# Reading an Antibody Interface on a Helix-Turn-Helix Regulator

The target is a helix-turn-helix transcriptional regulator from *Streptococcus suis*, a family of proteins that typically bind DNA. The binder is an antibody Fv, with one heavy and one light variable domain.

Target sequence: MKYQNNIQKIRKQHKLTQQELADEVGITSRTLQRYESGESEIKLSKATILADYFDVPVSEIVNYNVPEDSVIITKDTYDLLVDGFNKYEAIKSSIRNLLDL

Starting binder, heavy then light: VH: EVQLQESGPSLVKPSQTLSLTCSVTGDSITRGSQSWIRKFPGNKLEYMGYINKDGRTLYHPSLKSRISITRDTSKNQHYLQLSSVTTEDTATYYCANIRRGYWGEGTLVTVSA VL: DIVLTQSPATLSVTPGDSVSLSCRASQSVDELLHWYQQKSHESPRLLIKYTEVRNSGIPSRFSGSGSGTDFTLSINSVETEDFGMYFCQQRMERPETFGGGTKLEIK

Structure prediction before any mutation:
């Protein structure tokens, strides 16, 4: 079974060898090789460490396929959008009340 | 070599706005999050907030009403503003890229009448 | 916010002693727990990242252990340059918070 992910792509973008990245995040280079080749499924805990190290969402590490009508966003962005939506709904309601006059 | 340097006034009066600049050399501030941290007398560290590589900010909830972190990518600088300061805001202020382990030297800001 | 509680607040030791500093998190931070050293008039220095990984250039007498909510920084055979403040930091949840610190001082 081969598990797909973006670990090799991101590692190379940061110009790191497998050994250098393995040392930085506390795994063996053989374990990293198996994650990158897809021979082993990366544990969520290790994917989270890689995500923190590269300062990216864990979804970018694990190459999670997002449906075209969907996005992945941070909690902060979600909270901001919810707040903005609630304000919009309040404004829309006020406008409808005025027009019913 | 990556260097971060804080600059700004060392003395600020109560109720004024504290304004600090972090100048970064050797790396672009758009590569990762740029943070502000302060150390109070008594050696307590407080994470104040950050501006991420996309320009979005997150602030410690206790400071959210008073803090602003901004940046100028063309100057490779980021800025801290803290409004309505009191003597409790007296601290050494650091800018940092925490994930890459780079910290500025820190600047002591005293809030005193 | 995740609260990190460090104990003891102060640890007085003689050079050559081996010590352990504790950091306890109010909720799980998995392995995203880091240790900093800060000597007087210096900026913080990253010692240990991801619970147990020594940062580049950090002597082997420093080691980290733990998981979830309970973490330990160990210093085997304290040297005179090791005295100062030690802080833990979590990066599981933003804002990334610090512990209150442990002061390591000469007895």
């Amino acid at each position: 079974m081969k598990y797909q992910n973006n670990i090799q792509k991101i590692r190379k973008q940061h110009k790191l060898t497998q050994q250098e990245l393995a040392d930085e995040v506390g795994i063996t280079s053989r374990t990293l090789q198996r994650y990158e080749s897809g021979e082993s499924e990366i544990k969520l805990s290790k994917a989270t460490i890689l995500a923190d190290y590269f300062d990216v969402p864990v979804s970018e590490i694990v190459n999670y396929n997002v449906p075209e009508d969907s996005v992945i966003i941070t909690k902060d962005t979600y909270d901001l959008l919810v707040d903005g939506f609630n304000k919009y709904e309040a404004i829309k309601s006020s406008i409808r009340n005025l027009l019913d006059l | 070599e990556v260097q971060l340097q804080e600059s700004g006034p060392s003395l600020v009066k109560p109720s004024q706005t504290l304004s600090l600049t972090c100048s970064v050399t050797g790396d672009s501030i758009t590569r990762g999050s740029q943070s502000w941290i302060r150390k109070f007398p008594g050696n307590k560290l407080e994470y104040m907030g950050y501006i991420n590589k996309d320009g979005r900010t997150l602030y410690h909830p206790s400071l959210k009403s008073r803090i602003s972190i901004t940046r100028d990518t063309s100057k490779n600088q980021h800025y801290l503003q803290l409004s309505s300061v009191t003597t409790e805001d007296t601290a050494t202020y650091y800018c940092a890229n925490i994930r890459r382990g780079y910290w500025g030297e820190g600047t002591l800001v005293t809030v005193s009448a | 916010d995740i609260v990190l509680t460090q104990s003891p607040a102060t640890l007085s030791v003689t050079p050559g002693d081996s010590v352990s500093l504790s950091c306890r998190a109010s909720q799980s931070v998995d392995e995203l727990l880091h240790w900093y050293q800060q000597k007087s008039h210096e900026s913080p220095r990253l010692l240990i990242k991801y619970t147990e990984v020594r940062n580049s250039g950090i002597p082997s007498r420093f080691s980290g252990s733990g998981s979830g909510t309970d973490f330990t920084l160990s210093i085997n055979s304290v040297e005179t340059e090791d005295f100062g403040m030690y802080f833990c930091q979590q990066r599981m949840e933003r804002p990334e918070t610090f512990g209150g610190g442990t002061k390591l001082e000469i007895k």

Residues are numbered sequentially along each chain as shown, not by an antibody scheme. Structures and outcomes alike are a prediction model's view of the interface, not laboratory measurements.

The starting site is largely acidic. Target D52 sits on a helix beside I49 and Y53, D55 lies in the loop just after it, and E24 is on a neighboring helix. K46 adds one positive charge. Heavy R99 and light R91 and R94 pair with the aspartates, light K49 pairs with E24, and light E31 pairs with K46. Light L32 and Y50 cover the nonpolar surface around I49. Each design below changes the reference, meaning the best design so far.

## 1. Heavy S33Q and light R91F

Heavy S33, in CDR-H1, hydrogen-bonds to target D55. Light R91, in CDR-L3, forms a salt bridge with D52. The substitutions bring in a longer polar side chain and an uncharged aromatic one.

Of the two, the predicted better binder is the reference, by a large margin. The model finds no reliable placement for the variant, so there are no new contacts to read. A likely factor is that phenylalanine cannot replace arginine's charge opposite D52.

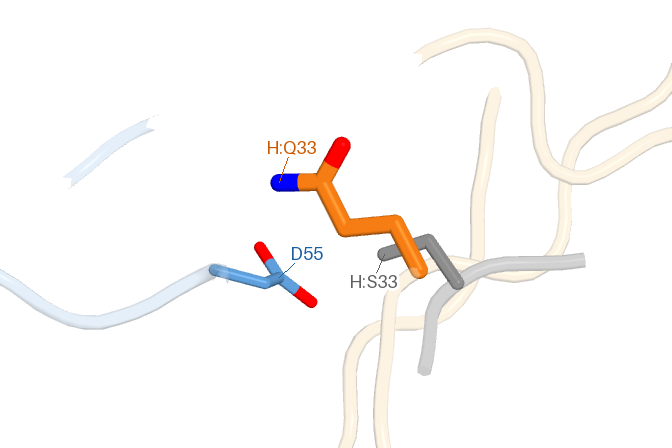
Heavy S33Q near target D55, with the old side chain gray, the new one orange and the target blue. Only one of the repeated predictions is pictured each time, with dashes for its possible hydrogen bonds; the text counts only contacts that most of the models share.

## 2. Heavy S33L and Y50K, light Y50K

Heavy S33 again starts with its hydrogen bond to D55, while heavy Y50, in CDR-H2, has no steady contact. Light Y50, in CDR-L2, packs against target I49, D52 and Y53, and hydrogen-bonds to D52 and to the backbone of Y53.

Placed together in the reference, these substitutions shift predicted binding strongly in the unfavorable direction. The pose is again unreliable. Lysine could in principle meet D52, but it lacks the aromatic ring that covers I49 and Y53, which may be the greater loss.

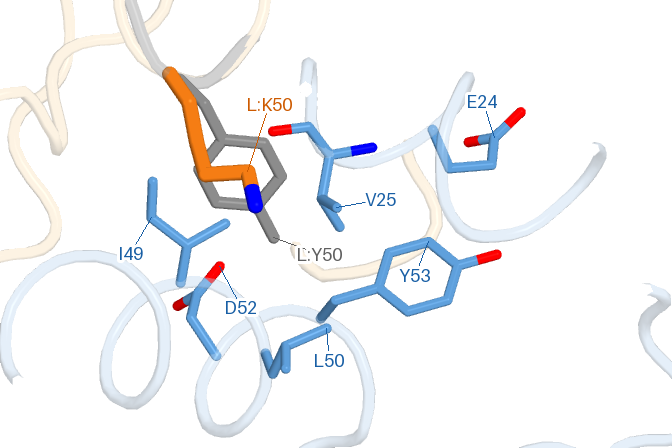
Light Y50K, laid onto the earlier design's pose, near target I49, D52 and Y53.

## 3. Light V53I and R94H

Light V53, in CDR-L2, only grazes target D23, E24, V25 and G26. Light R94, in CDR-L3, forms a salt bridge with D55. One substitution adds a little nonpolar bulk, and the other exchanges arginine for histidine.

Evaluated for its effect on binding, the pair gets a clearly unfavorable predicted call, far below the reference. No trustworthy pose emerges. Histidine is mostly uncharged at neutral pH, so a weaker pairing with D55 is a plausible contributor.

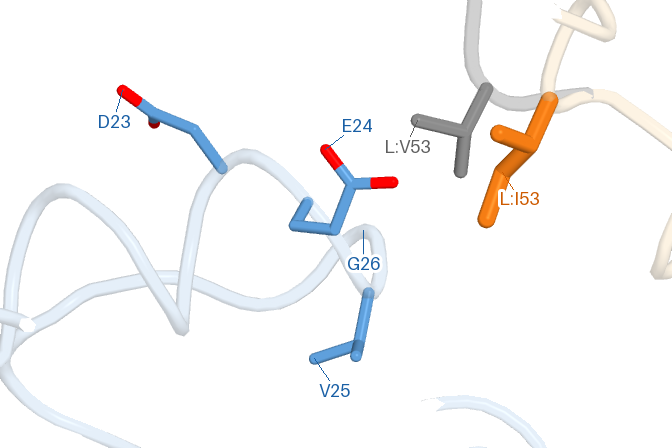
Light V53I near target D23, E24, V25 and G26.

## 4. Heavy L58R and light Y50N

Heavy L58, in CDR-H2, just reaches target D76. Light Y50 holds its packing against I49, D52 and Y53 and its two hydrogen bonds. Here arginine is offered to an acidic neighbor while the tyrosine becomes a short polar residue.

The variant's predicted binding falls far short of the reference. The model cannot place it with confidence, so any benefit of R58 near D76 stays unseen. Asparagine keeps some polarity but loses the ring, which probably leaves the nonpolar surface poorly covered.

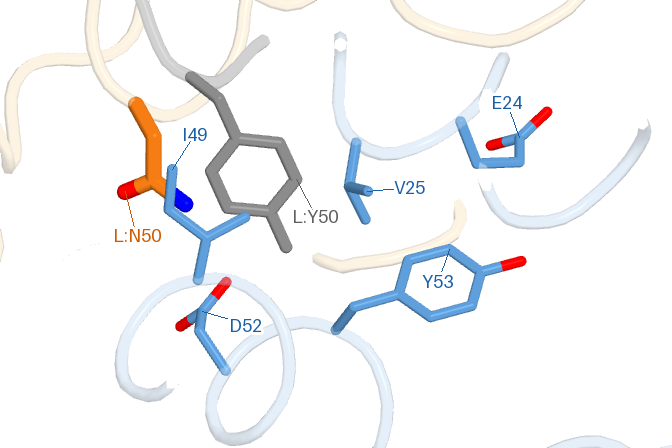
Light Y50N, laid onto the earlier design's pose, near target I49, D52 and Y53.

## 5. Heavy S33D and Y50W, light L32I

Heavy S33 hydrogen-bonds to D55, and heavy Y50 has no steady partner. Light L32, in CDR-L1, packs against target T48, I49 and D52. The substitutions introduce an acid, a larger aromatic and a branched relative of leucine.

The predicted consequence for complex formation is a loss, plain but not among the largest. The pose is too uncertain to interpret. One reasonable suspect is S33D, which would set a negative charge near the negative D55.

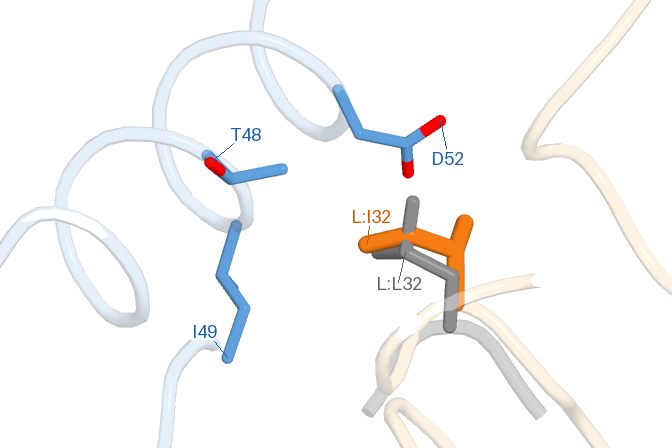
Light L32I near target T48, I49 and D52.

## 6. Heavy S33V and R56K, light R91F

Heavy S33 bonds to D55, and light R91 pairs with D52. Heavy R56, in CDR-H2, makes only slight contact with target T77. R56K preserves charge, whereas the other two substitutions replace polar or charged groups with nonpolar ones.

Predicted affinity drops far below the reference. The interface again lacks a dependable pose. Valine cannot hydrogen-bond through its side chain and phenylalanine carries no charge, so both aspartates may go unsatisfied.

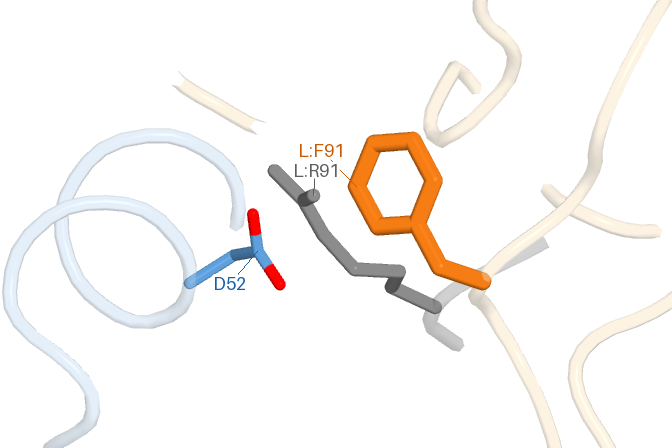
Light R91F near target D52.

## 7. Heavy S33G and Y50F

This design strips the side chain from S33, which hydrogen-bonds to D55, and the hydroxyl from heavy Y50, which has no steady contact.

Of the two, the reference is the predicted better binder, by a plain margin. G33 touches nothing steadily, and F50 only skims D55. Elsewhere, heavy R31 comes close to the like-charged target K15, and light E31 loses its salt bridge with K46. The lost hydrogen bond at S33 probably contributes, since glycine has no side chain to supply one.

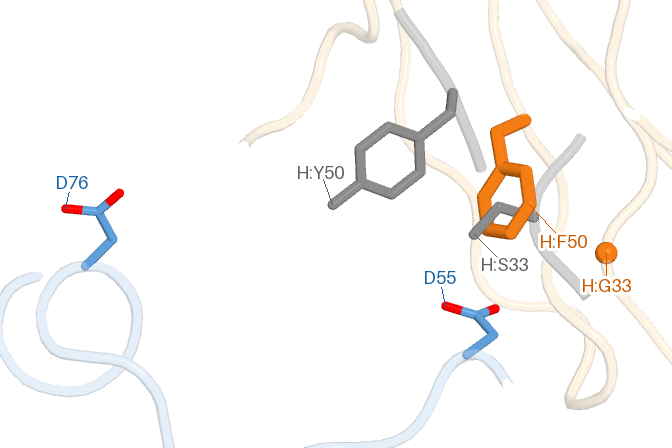
Heavy S33G and Y50F near target D55 and D76.

## 8. Heavy Y50G and R99M

Heavy R99, in CDR-H3, forms salt bridges with D52 and D55, hydrogen-bonds to the backbone of D52 and packs against D55. Heavy Y50 has no steady contact. Methionine is long like arginine, but uncharged.

Together, the substitutions shift predicted binding unfavorably, to a plain degree. M99 now packs against target Y53, while G50 remains without contact. Packing against Y53 apparently does not make up for losing a positive charge between two aspartates.

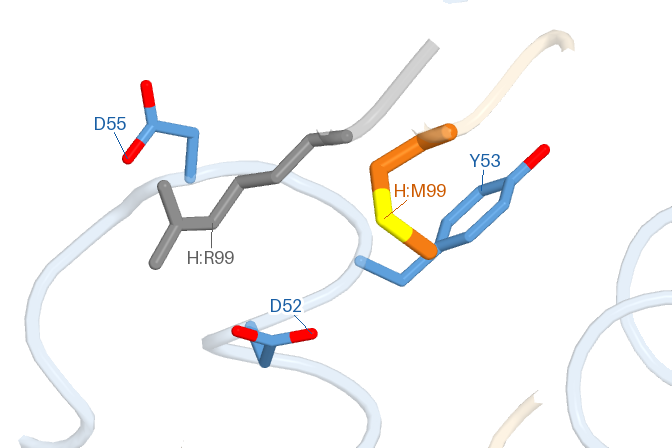
Heavy R99M near target D52, Y53 and D55.

## 9. Heavy R56V and light D30G

Heavy R56 has only its faint contact with T77. Light D30, in CDR-L1, has no steady contact. Both substitutions remove a charge.

The predicted call on binding is favorable, a plain improvement, and both changes carry forward into the reference. V56 now packs against target L80, while G30 still touches nothing. A nonpolar side chain suits a nonpolar neighbor, which may help, though the two changes are not separated.

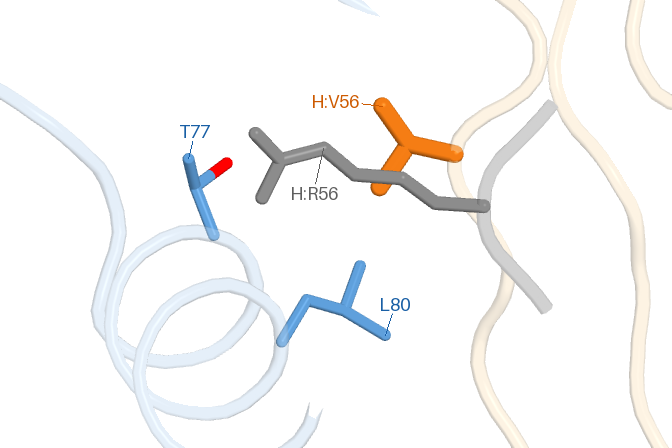
Heavy R56V near target T77 and L80.

## 10. Heavy N52D and light L32F

Heavy N52, in CDR-H2, lightly touches D55. Light L32 now packs against I49 and D52. The substitutions add a negative charge on one chain and an aromatic ring on the other.

The variant is predicted to underperform the reference by a wide margin. F32 reaches T48, I49 and D52, and heavy R99 gains packing against D52. However, D52 of the heavy chain has no steady contact, light E31 loses K46 and I49, and light R91 loses its salt bridge with target D52. An added acid near D55 is a likely problem.

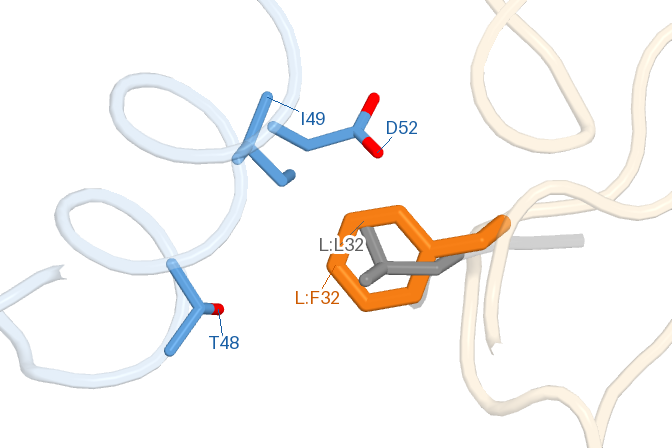
Light L32F near target T48, I49 and D52.

## 11. Heavy L58I, light E93S and R94Q

Heavy L58 now packs against target D76. Light R94 has only passing contact with D55 and D76, and light E93, also in CDR-L3, has no steady contact. Two of the three substitutions remove charge.

The predicted consequence for complex formation is a gain, plain in size, and all three changes join the reference. None of the new residues makes a steady contact, and the binder settles into a shifted pose. The contacts do not explain the improvement.

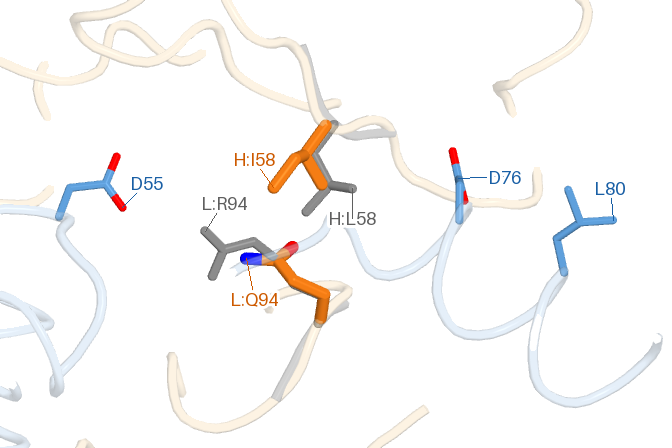
Heavy L58I and light R94Q near target D55, D76 and L80.

## 12. Heavy R31S and N52D, light G30D

Heavy R31, in CDR-H1, makes a hydrogen bond from its backbone to target H14. Heavy N52 lightly touches D55, and light G30 touches nothing. G30D restores the residue found at the start.

Predicted affinity falls far below the reference. S31 loses H14, heavy D52 still brushes D55, and light D30 has no contact, all in a shifted pose. Like charges at heavy D52 and target D55 may again be part of the cause.

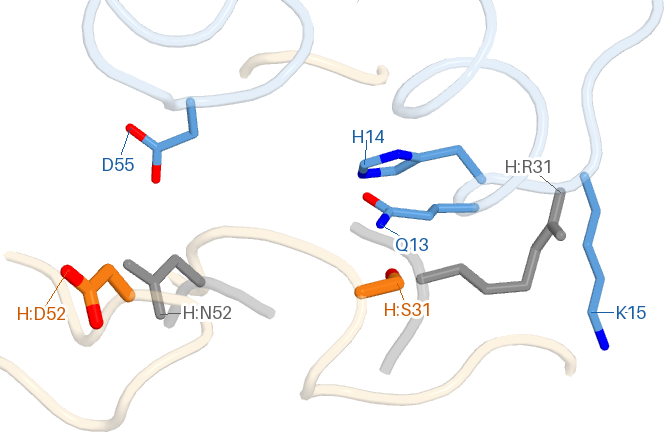
Heavy R31S and N52D near target H14, K15 and D55.

## 13. Heavy G32F and I98L

Neither heavy G32, in CDR-H1, nor heavy I98, in CDR-H3, has a steady contact. The first substitution builds a large aromatic from nothing, and the second is a conservative nonpolar exchange.

Of the two, the variant is the predicted better binder, by a plain margin, and both changes are kept in the reference. The pose shifts, and F32 packs against target H14 and Y53, while L98 stays out of contact. Aromatic packing against two ring-bearing residues is a sensible explanation, but the pair was not split.

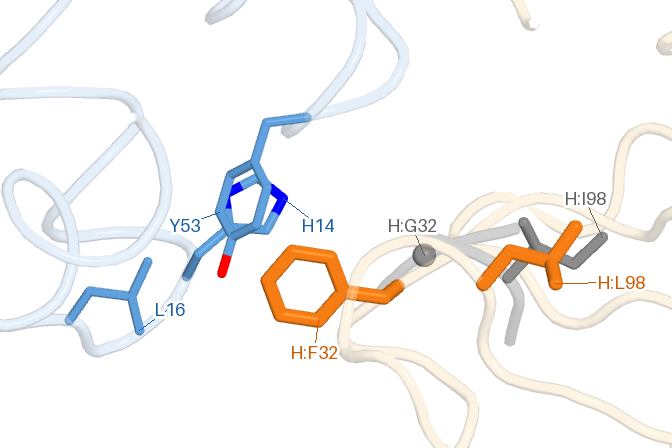
Heavy G32F and I98L near target H14, L16 and Y53.

## 14. Heavy N52G and light Y50F

Heavy N52 lightly touches D55. Light Y50 still packs against I49, D52 and Y53, with hydrogen bonds to D52 and the backbone of Y53. Y50F keeps the ring and removes only the hydroxyl.

Placed in the reference, the pair shifts predicted binding unfavorably, a plain loss. F50 packs against V25, I49, D52 and Y53, but both hydrogen bonds disappear. G52 has no steady contact, heavy K53 gains a hydrogen bond to the backbone of F54, and light V53 loses G26. The missing hydroxyl is a likely contributor.

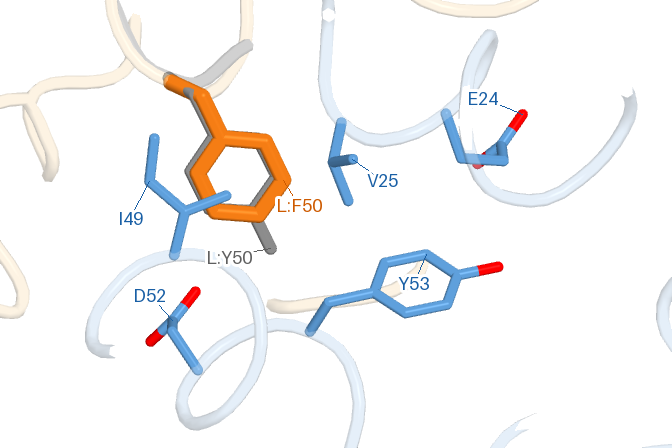
Light Y50F near target V25, I49, D52 and Y53.

## 15. Heavy Y50V, light Y50S and V53L

In the current reference, heavy Y50 hydrogen-bonds to D55 and light V53 packs against G26. Light Y50 keeps its packing and both hydrogen bonds. Two tyrosines become small, and the valine grows slightly.

The predicted call on binding is strongly unfavorable. Heavy V50 loses steady contact, light S50 keeps only I49, and L53 packs against V25 and G26. The small gain at L53 probably cannot offset two lost tyrosine rings and their hydroxyls.

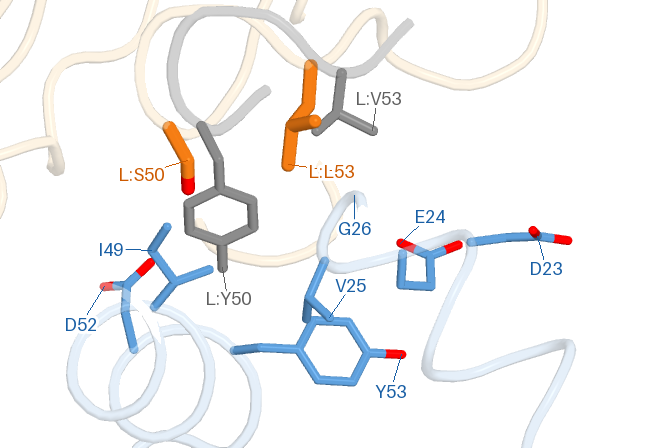
Light Y50S and V53L near target V25, G26, I49, D52 and Y53.

## 16. Heavy R31S, F32H and L98T

Heavy R31 now hydrogen-bonds to the backbone of H14 through its side chain, and F32 packs against H14 and Y53. L98 has no steady contact. All three substitutions favor smaller or more polar groups.

The variant's predicted binding roughly parallels the reference, which therefore stays unchanged. S31 barely reaches H14, and H32 and T98 have no steady contact. Yet heavy K64 gains a salt bridge with D76, and heavy R100 a hydrogen bond to the backbone of Y53. These new polar contacts may balance the losses.

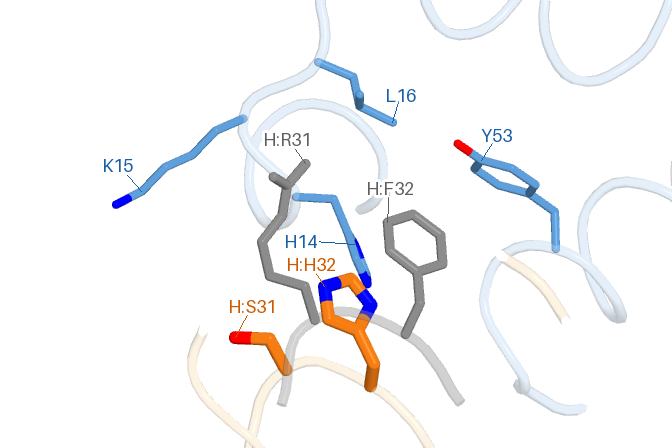
Heavy R31S and F32H near target H14, K15, L16 and Y53.

## 17. Heavy K53M and light H34R

Heavy K53, in CDR-H2, packs against H14. Light H34, in CDR-L1, makes slight contact with D52. One substitution removes a positive charge, and the other adds one.

The predicted consequence for complex formation is a large loss. M53 still packs against H14, but R34 has no steady contact, and light Y50 trades its packing against Y53 for V25. Losing lysine's charge near an acidic site may matter, although the contacts leave much of the drop unexplained.

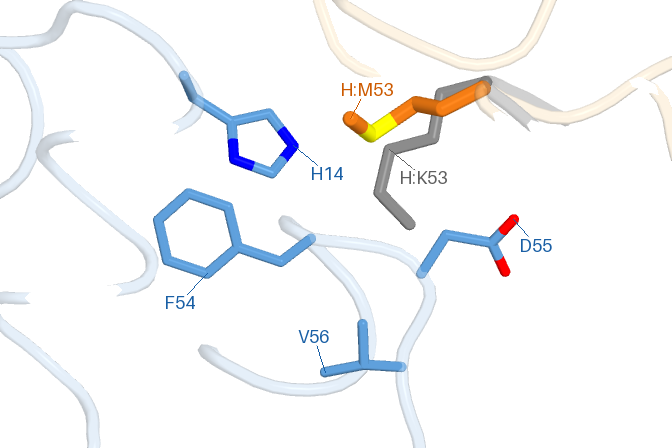
Heavy K53M near target H14, F54, D55 and V56.

## 18. Heavy F32V and R99D, light L32F

Heavy F32 packs against H14 and Y53. Heavy R99 forms salt bridges with D52 and D55, hydrogen-bonds to the backbone of D52 and packs against Y53 and D55. Light L32 packs against T48, I49 and D52.

Predicted affinity falls far below the reference, and the model offers no reliable pose. R99D is a strong suspect, since it turns an attraction to two aspartates into a repulsion.

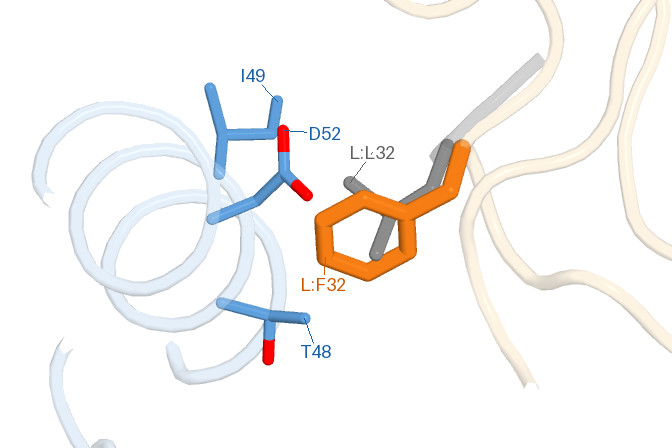
Light L32F, laid onto the earlier design's pose, near target T48, I49 and D52.

## The best design

The best design is the reference set by heavy G32F and I98L. It also carries heavy R56V and L58I, and light D30G, E93S and R94Q. It is predicted to bind far better than the start, with a confidently modelled interface.

Final binder, heavy then light: VH: EVQLQESGPSLVKPSQTLSLTCSVTGDSITRFSQSWIRKFPGNKLEYMGYINKDGVTIYHPSLKSRISITRDTSKNQHYLQLSSVTTEDTATYYCANLRRGYWGEGTLVTVSA VL: DIVLTQSPATLSVTPGDSVSLSCRASQSVGELLHWYQQKSHESPRLLIKYTEVRNSGIPSRFSGSGSGTDFTLSINSVETEDFGMYFCQQRMSQPETFGGGTKLEIK

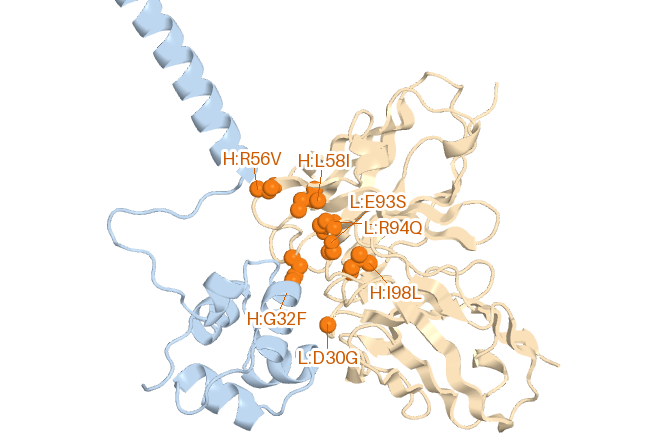
The whole final complex, target pale blue and binder pale orange, with side chains that differ from the start as orange spheres.

## What this target wants from a binder

The predictions favor positive charge facing target D52 and D55. Heavy R99 is central, and both its uncharged and its acidic replacements appear in losing designs. Light R91 looks similar, though only phenylalanine was tried. Light K49 pairs with E24 but was never changed.

Light Y50 appears to need both ring and hydroxyl: lysine, asparagine, phenylalanine and serine all accompany losses. Light L32 is best left as leucine, since isoleucine and phenylalanine bring no gain. Heavy S33 favors a small side chain that can hydrogen-bond to D55, as five different replacements all sit in weaker designs. Heavy Y50 also reaches D55 in the final pose, and none of its replacements helps.

Near H14 and Y53, an aromatic at heavy 32 is favored, but less firmly, because a histidine variant with other changes holds level. At the edge, heavy V56, heavy I58, light S93 and light Q94 are tolerated in improving combinations, so charge is not needed everywhere.

Above all, avoid new acids beside D55, as at heavy 33 or 52, and avoid trading light Y50 for something small. Nearly every lesson comes from combined substitutions, so each is a well-supported suspicion and not an isolated effect.